User: The target is a fibronectin-binding protein from Hyphomicrobiales: MIRTICAVLALNLAAPALADTLKLASTYDEVGTNADGSKYTGTATVDVISDTTFSIKWKIGSTVYSGFGMRRGDMLAATYQVNGQPGLIIYTVGDGGVLTGNWSIRGENGNGTDRLTPRN

The starting antibody Fv, with each chain numbered sequentially, is: VH: QVQLQESGPGLVKPSQTLSLTCSFSGFSISNVTIIAGWIRQPSGKGLEWLAHITGNDEKYYNPSLKSRLTISKDTSKNQVSLKITSVTAADTAVYFCARSKIMSDYIDSWGQGTLVTVSS VL: DIQMTQSTSSLSASVGDRVTITCRASQSIESSLNWYQQKPGKAVKLLIYWASNLKSGVPSRFSGSGSGTDYTLTISSLQQEDFATYFCQQFDELPLTFGQGTKLEIK

Co-folded model of the target and the binder:
């Protein structure tokens, strides 16, 4: 008498670890450099939209730039506009929630830097 | 070499329109990061910001004069112009054109200035 | 509008002196402040931007400091070519506004 064994393989596909709720501060102190090396300072405010998306405003002097961003792992990417040209910034999340990034604007040669320190 | 050169009428009668032109060399005012503007200084007095225009043709005016001011640019001539309507003796000043870069918000280049006298 | 006040309109000093020029804003401007030098017959020159950054080509004897509403420009050892009028300028909001100027004169 031959015994038929039917094994049901339950494949437990772990979804990619959903990004934990992004723990962004609501306000940051900002320092950065333009592509020509000149320095600037400012503030940034962040509104979380979803588990992985946010809006951000950078105030640099008298100008406010508005962006939409998303997080993937330790990286955040955001878009913005400068004088009708698209801009991109990529931040890496570091110790203490400090965001360190590089930005570029279409039509400019080179990259700027930006560092956001939580103000809490 | 970056140079800014103002051109103006020298003498204007009260109630007329004052027209100024600034010619730029060494860079293009169509650059998305360039801001061009106008500042004046009455004799023995402080500096007064009048207006600026961005690479995307966004225009900003000093509210105290904005009904009388018109700033424009002509990218084909690499020029920025300012008009001030209904002038009085209070508009007698040295007029400077100025360049700044977005995100820096400082004036990195000034013209030599042109004197405009409003007199009968 | 943000008012910028340079309470000293004229200051006398000698070559070699340390000079401090002050500027006060009517509200906090978070270091959004520049310093300019003006000499008769010459283009206005940027010295210090964002309160404390020395513009390239400006001698290291110039420095800026301050925060909030109170800012200073310091010349550590005055030279003959430094006799000029100095203006602060805020850029925290429009309209951009300037201090009235401090004329630095030879004693």
């Amino acid at each position: 008498m031959i015994r038929t064994i039917c094994a049901v393989l339950a494949l437990n596909l772990a979804a990619p670890a959903l990004a934990d709720t992004l723990k962004l501060a609501s306000t940051y102190d900002e320092v950065g450099t333009n592509a020509d090396g000149s320095k600037y300072t400012g503030t940034a405010t962040v509104d979380v939209i979803s588990d992985t998306t946010f809006s951000i405003k950078w105030k640099i002097g008298s100008t406010v730039y508005s962006g939409f961003g998303m997080r993937r792992g330790d990286m955040l990417a955001a878009t913005y506009q400068v004088n009708g040209q698209p801009g991109l910034i990529i931040y890496t999340v570091g110790d203490g929630g400090v965001l360190t990034g590089n930005w570029s604007i279409r039509g400019e040669n080179g990259n700027g830097t930006d560092r956001l320190t939580p103000r809490n | 070499q970056v140079q800014l050169q103002e051109s103006g009428p020298g003498l204007v009668k009260p109630s007329q329109t004052l027209s100024l032109t600034c010619s730029f060399s060494g860079f293009s005012i169509s650059n998305v990061t360039i801001i061009a503007g106008w500042i004046r200084q009455p004799s023995g007095k402080g500096l007064e910001w009048l207006a600026h225009i961005t690479g995307n043709d966004e225009k900003y005016y000093n509210p105290s004069l904005k009904s009388r001011l018109t700033i424009s640019k002509d990218t084909s001539k690499n020029q920025v112009s300012l008009k001030i309507t209904s002038v009085t003796a209070a508009d007698t000043a040295v007029y400077f054109c100025a360049r700044s870069k977005i995100m820096s918000d400082y004036i990195d280049s000034w013209g030599q200035g042109t004197l405009v006298t409003v007199s009968s | 509008d943000i008012q910028m006040t340079q309470s000293t309109s004229s200051l006398s000093a000698s070559v070699g002196d340390r000079v401090t020029i002050t500027c006060r804003a009517s509200q906090s401007i978070e270091s959004s402040l520049n310093w300019y030098q003006q000499k008769p017959g010459k283009a206005v020159k940027l010295l210090i931007y964002w309160a404390s950054n020395l513009k390239s080509g400006v001698p290291s004897r110039f420095s800026g400091s301050g925060s909030g509403t109170d800012y200073t420009l310091t010349i550590s050892s005055l030279q003959q070519e430094d006799f000029a009028t100095y203006f602060c300028q805020q850029f925290d909001e429009l309209p951009l506004t300037f201090g009235q100027g401090t004329k630095l004169e030879i004693k």

Model: All structures and effects here are computed rather than measured, with each effect reflecting how a predicted interface is rated.

User: What does the light-chain mutation L:Y49W do?

Model: Predicted affinity falls sharply. In the parent, framework residue L:Y49 lies against target K39 and hydrogen-bonds to its backbone. The mutant has no reliable bound structure, perhaps because tryptophan is bulkier and lacks the hydroxyl.

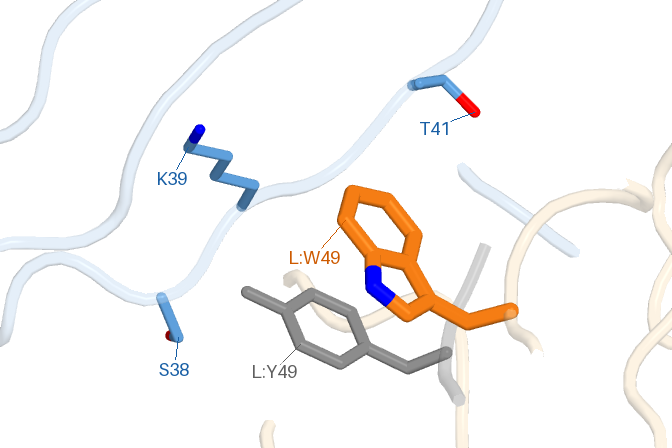
L:Y49W, with the old side chain gray, the new one orange, and target S38, K39 and T41 blue. Throughout, dashed lines are the polar contacts of just the one model drawn; the discussion ignores those that don't recur across predictions.

User: And H:V32P/H:T33L in the heavy chain?

Model: Computed binding hardly moves, so the parent stays. In CDR-H1, proline keeps valine's backbone hydrogen bond to target N83 and its contact with Q85. Leucine touches target E108, as threonine does, and also reaches V82 without evident benefit.

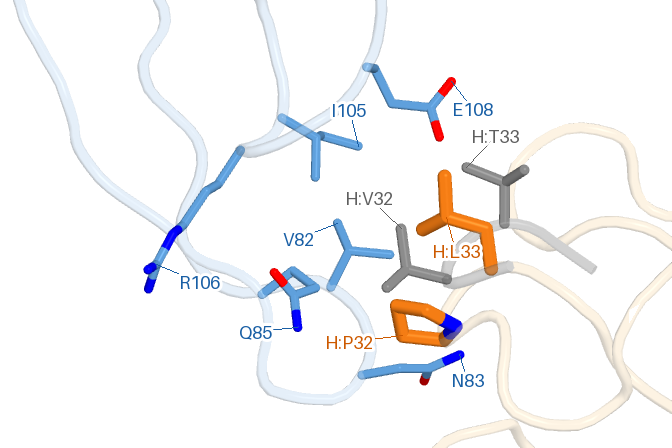
H:V32P/H:T33L beside target V82, N83, Q85 and E108.

User: What about H:T33N/L:F91D?

Model: Computed binding goes down steeply, and the complex cannot be modelled confidently. In the parent, H:T33 touches target E108, while L:F91 in CDR-L3 rests on target G61 and shares a backbone hydrogen bond with S62. Replacing that ring with a charge may be costly, but neither mutation is isolated.

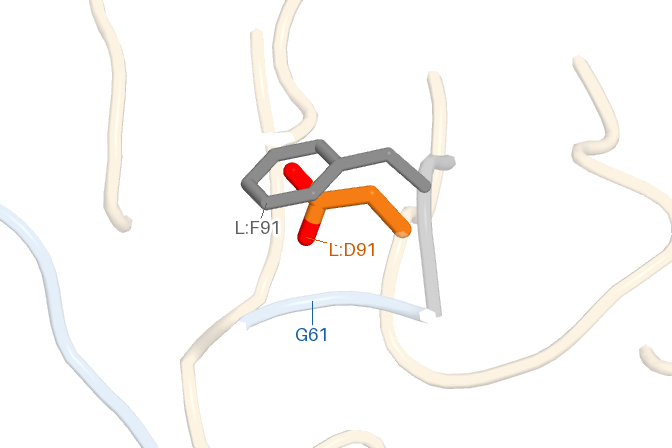
L:F91D beside target G61.

User: How does H:M103F fare?

Model: Predicted affinity rises, and this mutant becomes the parent. Methionine at this CDR-H3 position touches target Y65 and W103; phenylalanine adds Y40, I60, V82 and I105. The ring probably fills this hydrophobic patch more completely. Elsewhere, H:T54 meets target N83, and H:S104 loses its hydrogen bond to target N34.

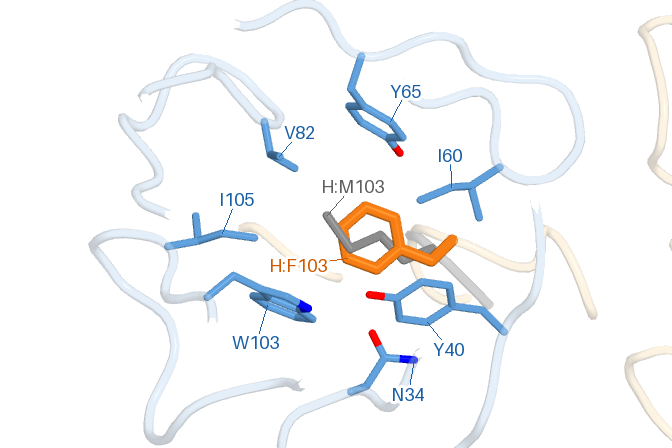
H:M103F among target Y40, I60, Y65, V82, W103 and I105.

User: What happens with L:W50T?

Model: Computed binding goes down. The CDR-L2 tryptophan spans target Y40, T41, I60 and G61, whereas threonine reaches only T41. This surface seems to need a broad side chain.

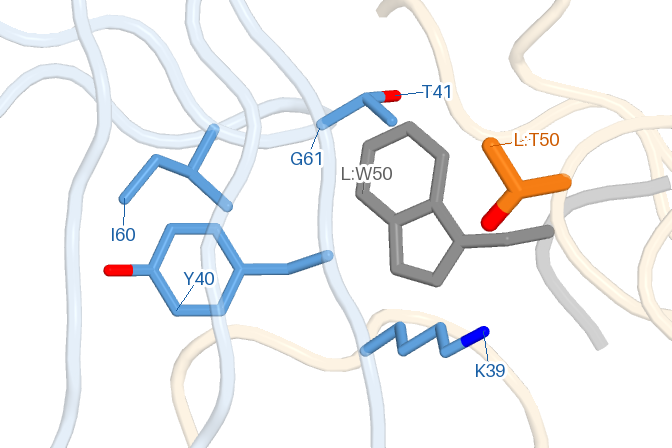
L:W50T with target Y40, T41, I60 and G61.

User: And H:D105T?

Model: Predicted affinity falls. The CDR-H3 aspartate hydrogen-bonds to target S62, while threonine only grazes target I60, apparently too little to replace that bond.

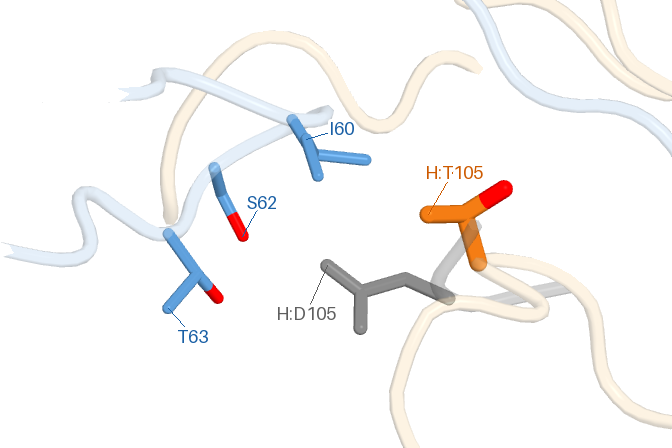
H:D105T near target I60, S62 and T63.

User: What does H:V32K/H:K101N/H:F103M do?

Model: There is a large fall in predicted affinity, with no dependable bound structure. The mutant gives up the phenylalanine's broad packing, the H:K101 salt bridge to target D36, and the valine lying against target Q85 and I105. Returning to methionine probably explains part of the loss, but the shares are unclear.

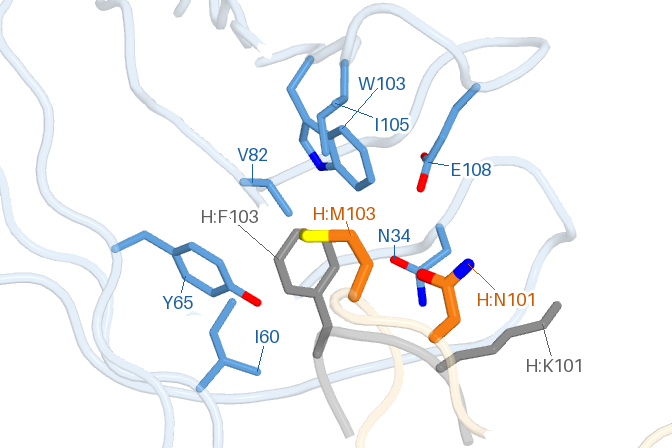
H:K101N/H:F103M with target N34, I60, Y65 and W103.

User: How about H:T33Y?

Model: Computed binding stays about level, and the mutation is not kept. Tyrosine trades contact with target E108 for I105, while H:F103 picks up target N34. Extra bulk alone seems to offer little here.

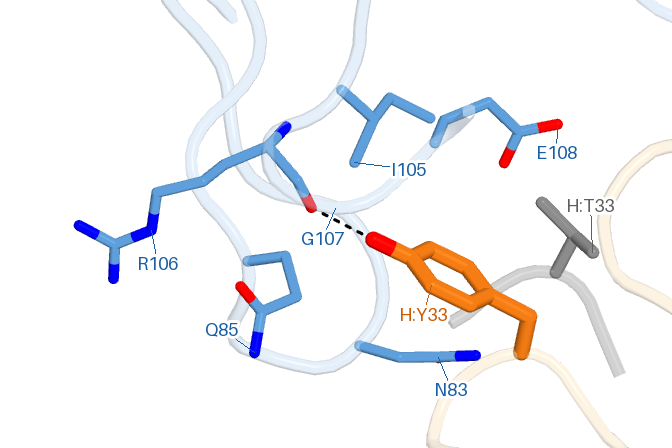
H:T33Y beside target I105 and E108.

User: And H:T33R/H:Y60N/H:I102V?

Model: Computed binding goes up, and all three mutations enter the parent. Where threonine merely touches target E108, arginine adds a salt bridge and also hydrogen-bonds to target N34. H:V102 contacts target Y65 as well as isoleucine's partner V82, and neither residue at H:60 steadily touches the target.

The arginine's charge pairing plausibly helps, though it is not tested alone. The gain comes despite losing the H:K101 salt bridge to target D36, the H:F103 contact with target I105 and the H:D105 hydrogen bond to target S62.

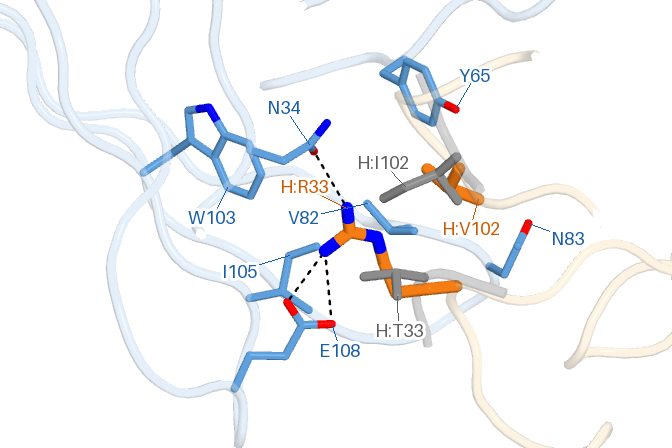
H:T33R/H:I102V with target N34, Y65, V82 and E108.

User: What comes of L:Y49F/L:E93D?

Model: Predicted affinity falls. Without its hydroxyl, L:49 loses both the hydrogen bond and the packing at target K39. Either acid at L:93 only brushes target S62, so the missing hydroxyl is the likelier cause.

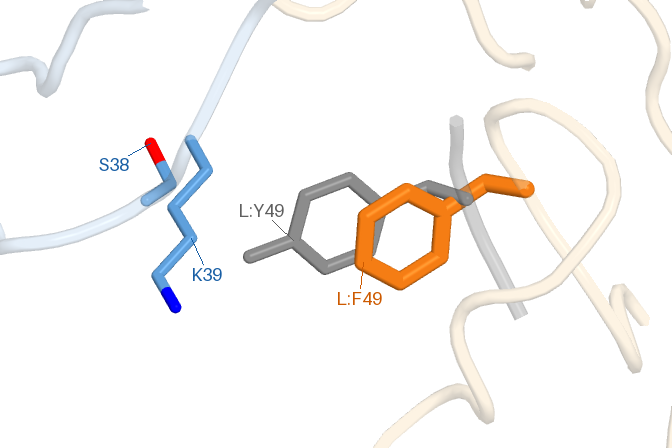
L:Y49F near target S38 and K39.

User: What about L:N53R/L:L94N?

Model: Computed binding goes far down. L:N53 in CDR-L2 sits against target K39, but arginine scarcely reaches it, possibly through charge repulsion. In CDR-L3, L:N94 replaces leucine's packing against target S62 with a hydrogen bond, and elsewhere H:K101 regains its salt bridge to target D36. These contacts do not explain so large a loss.

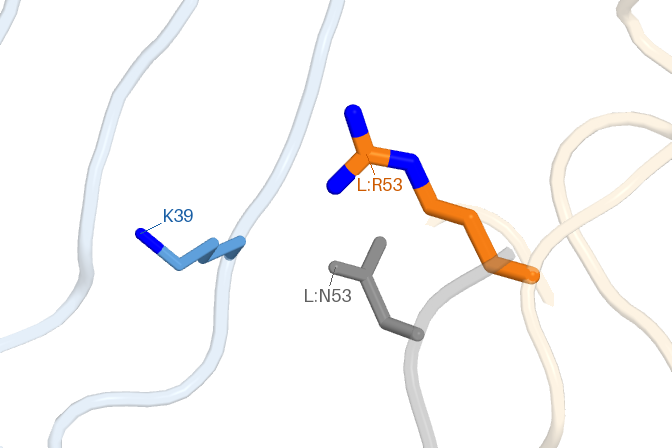
L:N53R beside target K39.

User: How does H:S104K/H:Y106K/L:D92S do?

Model: It brings computed binding down. L:S92 keeps the backbone hydrogen bond to target K59 but loses aspartate's salt bridge, and H:F103 loses target Y40. These losses may outweigh the gains at H:104, where lysine firms up a faint contact with target N34 and pairs with D36. H:106 just skims target S38 either way.

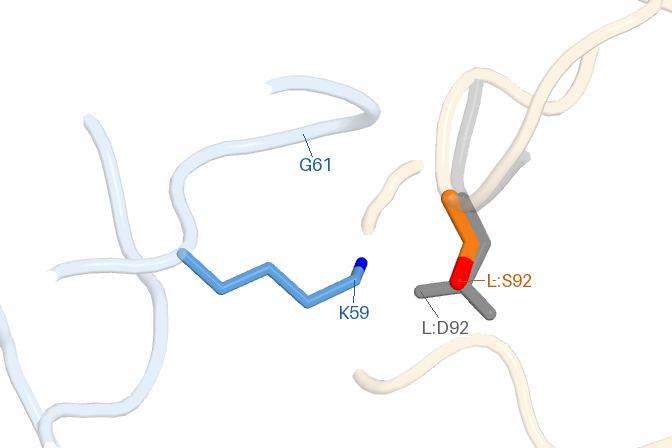
L:D92S with target K59 and G61.

User: And L:S32A/L:L96W?

Model: Predicted affinity rises, making this the new parent. L:L96 in CDR-L3 has no stable target contact, but tryptophan hydrogen-bonds to target S62, presumably through its ring NH. L:W50 also shifts from target I60 to G61. Neither residue at L:32 steadily meets the target, so the tryptophan is the likelier contributor, though alanine could act indirectly.

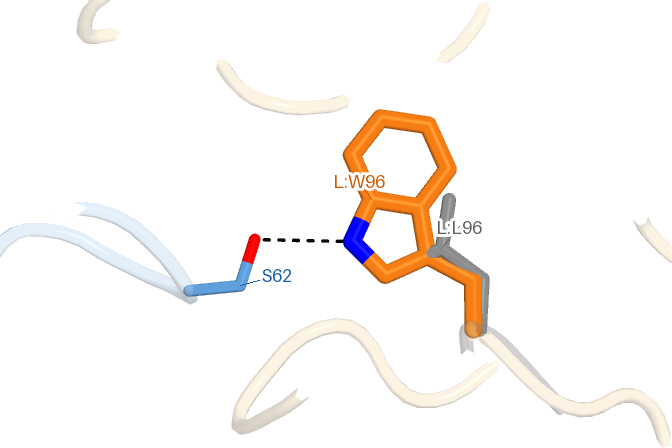
L:L96W beside target S62.

User: What does H:S104K/H:D105L do?

Model: Computed binding goes down. Lysine replaces serine's glancing contacts with a salt bridge to target D36. Leucine lies against target I60 and G61 but gives up the hydrogen bond that this parent's H:D105 makes to the S62 backbone. L:W50 moves back from target G61 to I60. Either mutation could be responsible.

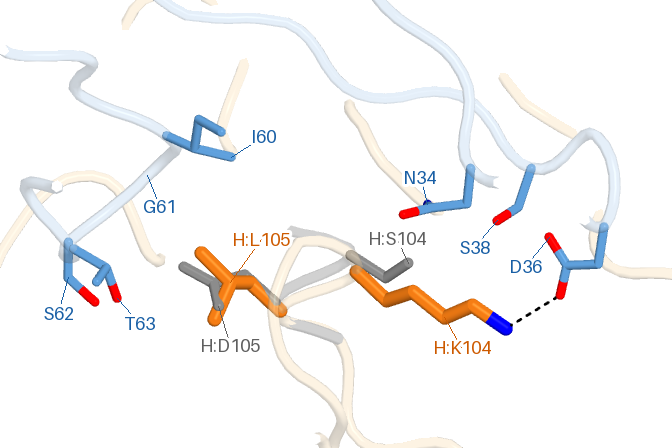
H:S104K/H:D105L with target D36, I60, G61 and S62.

User: And H:N31G/H:G55S/H:D105L?

Model: Predicted affinity is essentially unchanged, so the parent stays. H:L105 and L:W50 make the same trades as in the previous mutant. H:31 still lacks a steady contact, H:S55 grazes target N83, H:N56 loses its hydrogen bond to the N83 backbone, and H:V32 gains target I105 and E108. Leucine's packing may offset the lost aspartate bond, which would implicate H:S104K in the previous fall, although the other mutations here could be compensating.

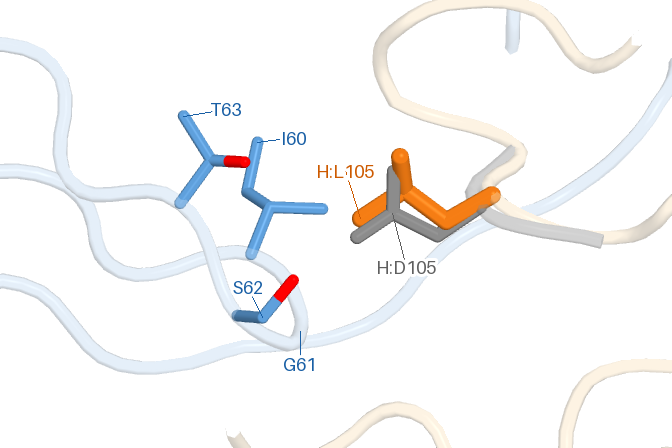
H:D105L near target I60, G61 and S62.

User: What happens with H:V32P/H:R33L?

Model: Predicted affinity falls. Proline again preserves the contacts with target N83 and Q85. Leucine still touches target I105 and E108, but loses arginine's E108 salt bridge, N34 hydrogen bond and W103 contact, while H:K101 pairs with target D36 again. The same proline and leucine roughly match valine and threonine in the starting design, so losing arginine is the probable cause.

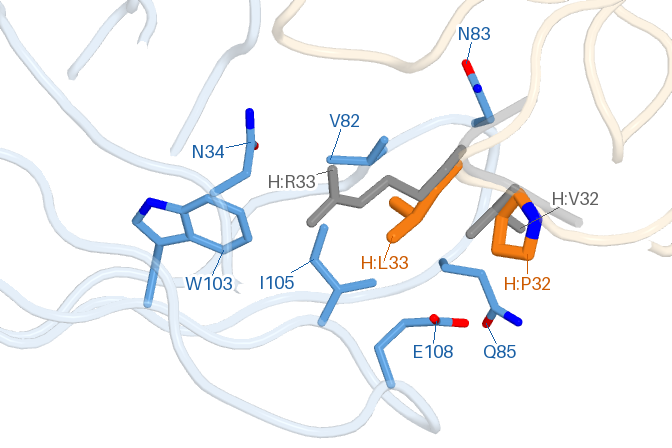
H:V32P/H:R33L among target N34, N83, Q85, W103 and E108.

User: Which design is best overall?

Model: It carries H:T33R/H:Y60N/H:I102V/H:M103F/L:S32A/L:L96W, and its predicted affinity is far above the start, with a confidently modelled interface: VH: QVQLQESGPGLVKPSQTLSLTCSFSGFSISNVRIIAGWIRQPSGKGLEWLAHITGNDEKNYNPSLKSRLTISKDTSKNQVSLKITSVTAADTAVYFCARSKVFSDYIDSWGQGTLVTVSS VL: DIQMTQSTSSLSASVGDRVTITCRASQSIESALNWYQQKPGKAVKLLIYWASNLKSGVPSRFSGSGSGTDYTLTISSLQQEDFATYFCQQFDELPWTFGQGTKLEIK

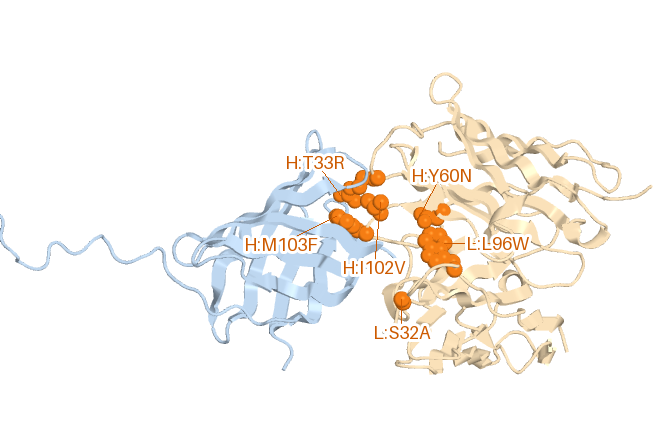
The whole final complex, with the target pale blue, the binder pale orange and side chains that differ from the start as orange spheres.

User: What does this target want from a binder?

Model: The predictions favor phenylalanine at H:103 for the hydrophobic patch around target Y40, I60, Y65, V82 and W103, and a broad tryptophan at L:50 over target Y40, T41 and G61. They also favor tyrosine at L:49 for the target K39 backbone and, by inference from combined mutations, arginine at H:33 for target E108 and N34.

Around target K59 to S62, the favored design has an acid at L:92, nonpolar side chains at L:91 and L:94, and hydrogen bonds from L:W96 and H:D105, although leucine at H:105 is tolerated in one combination.

The predictions argue against shrinking L:W50, replacing L:Y49 with another aromatic, or placing threonine at H:105. With less certainty, they also disfavor aspartate at L:91, lysine at H:104 and L:N53R/L:L94N. A salt bridge to target D36 appears dispensable, and not worth giving up other contacts to gain.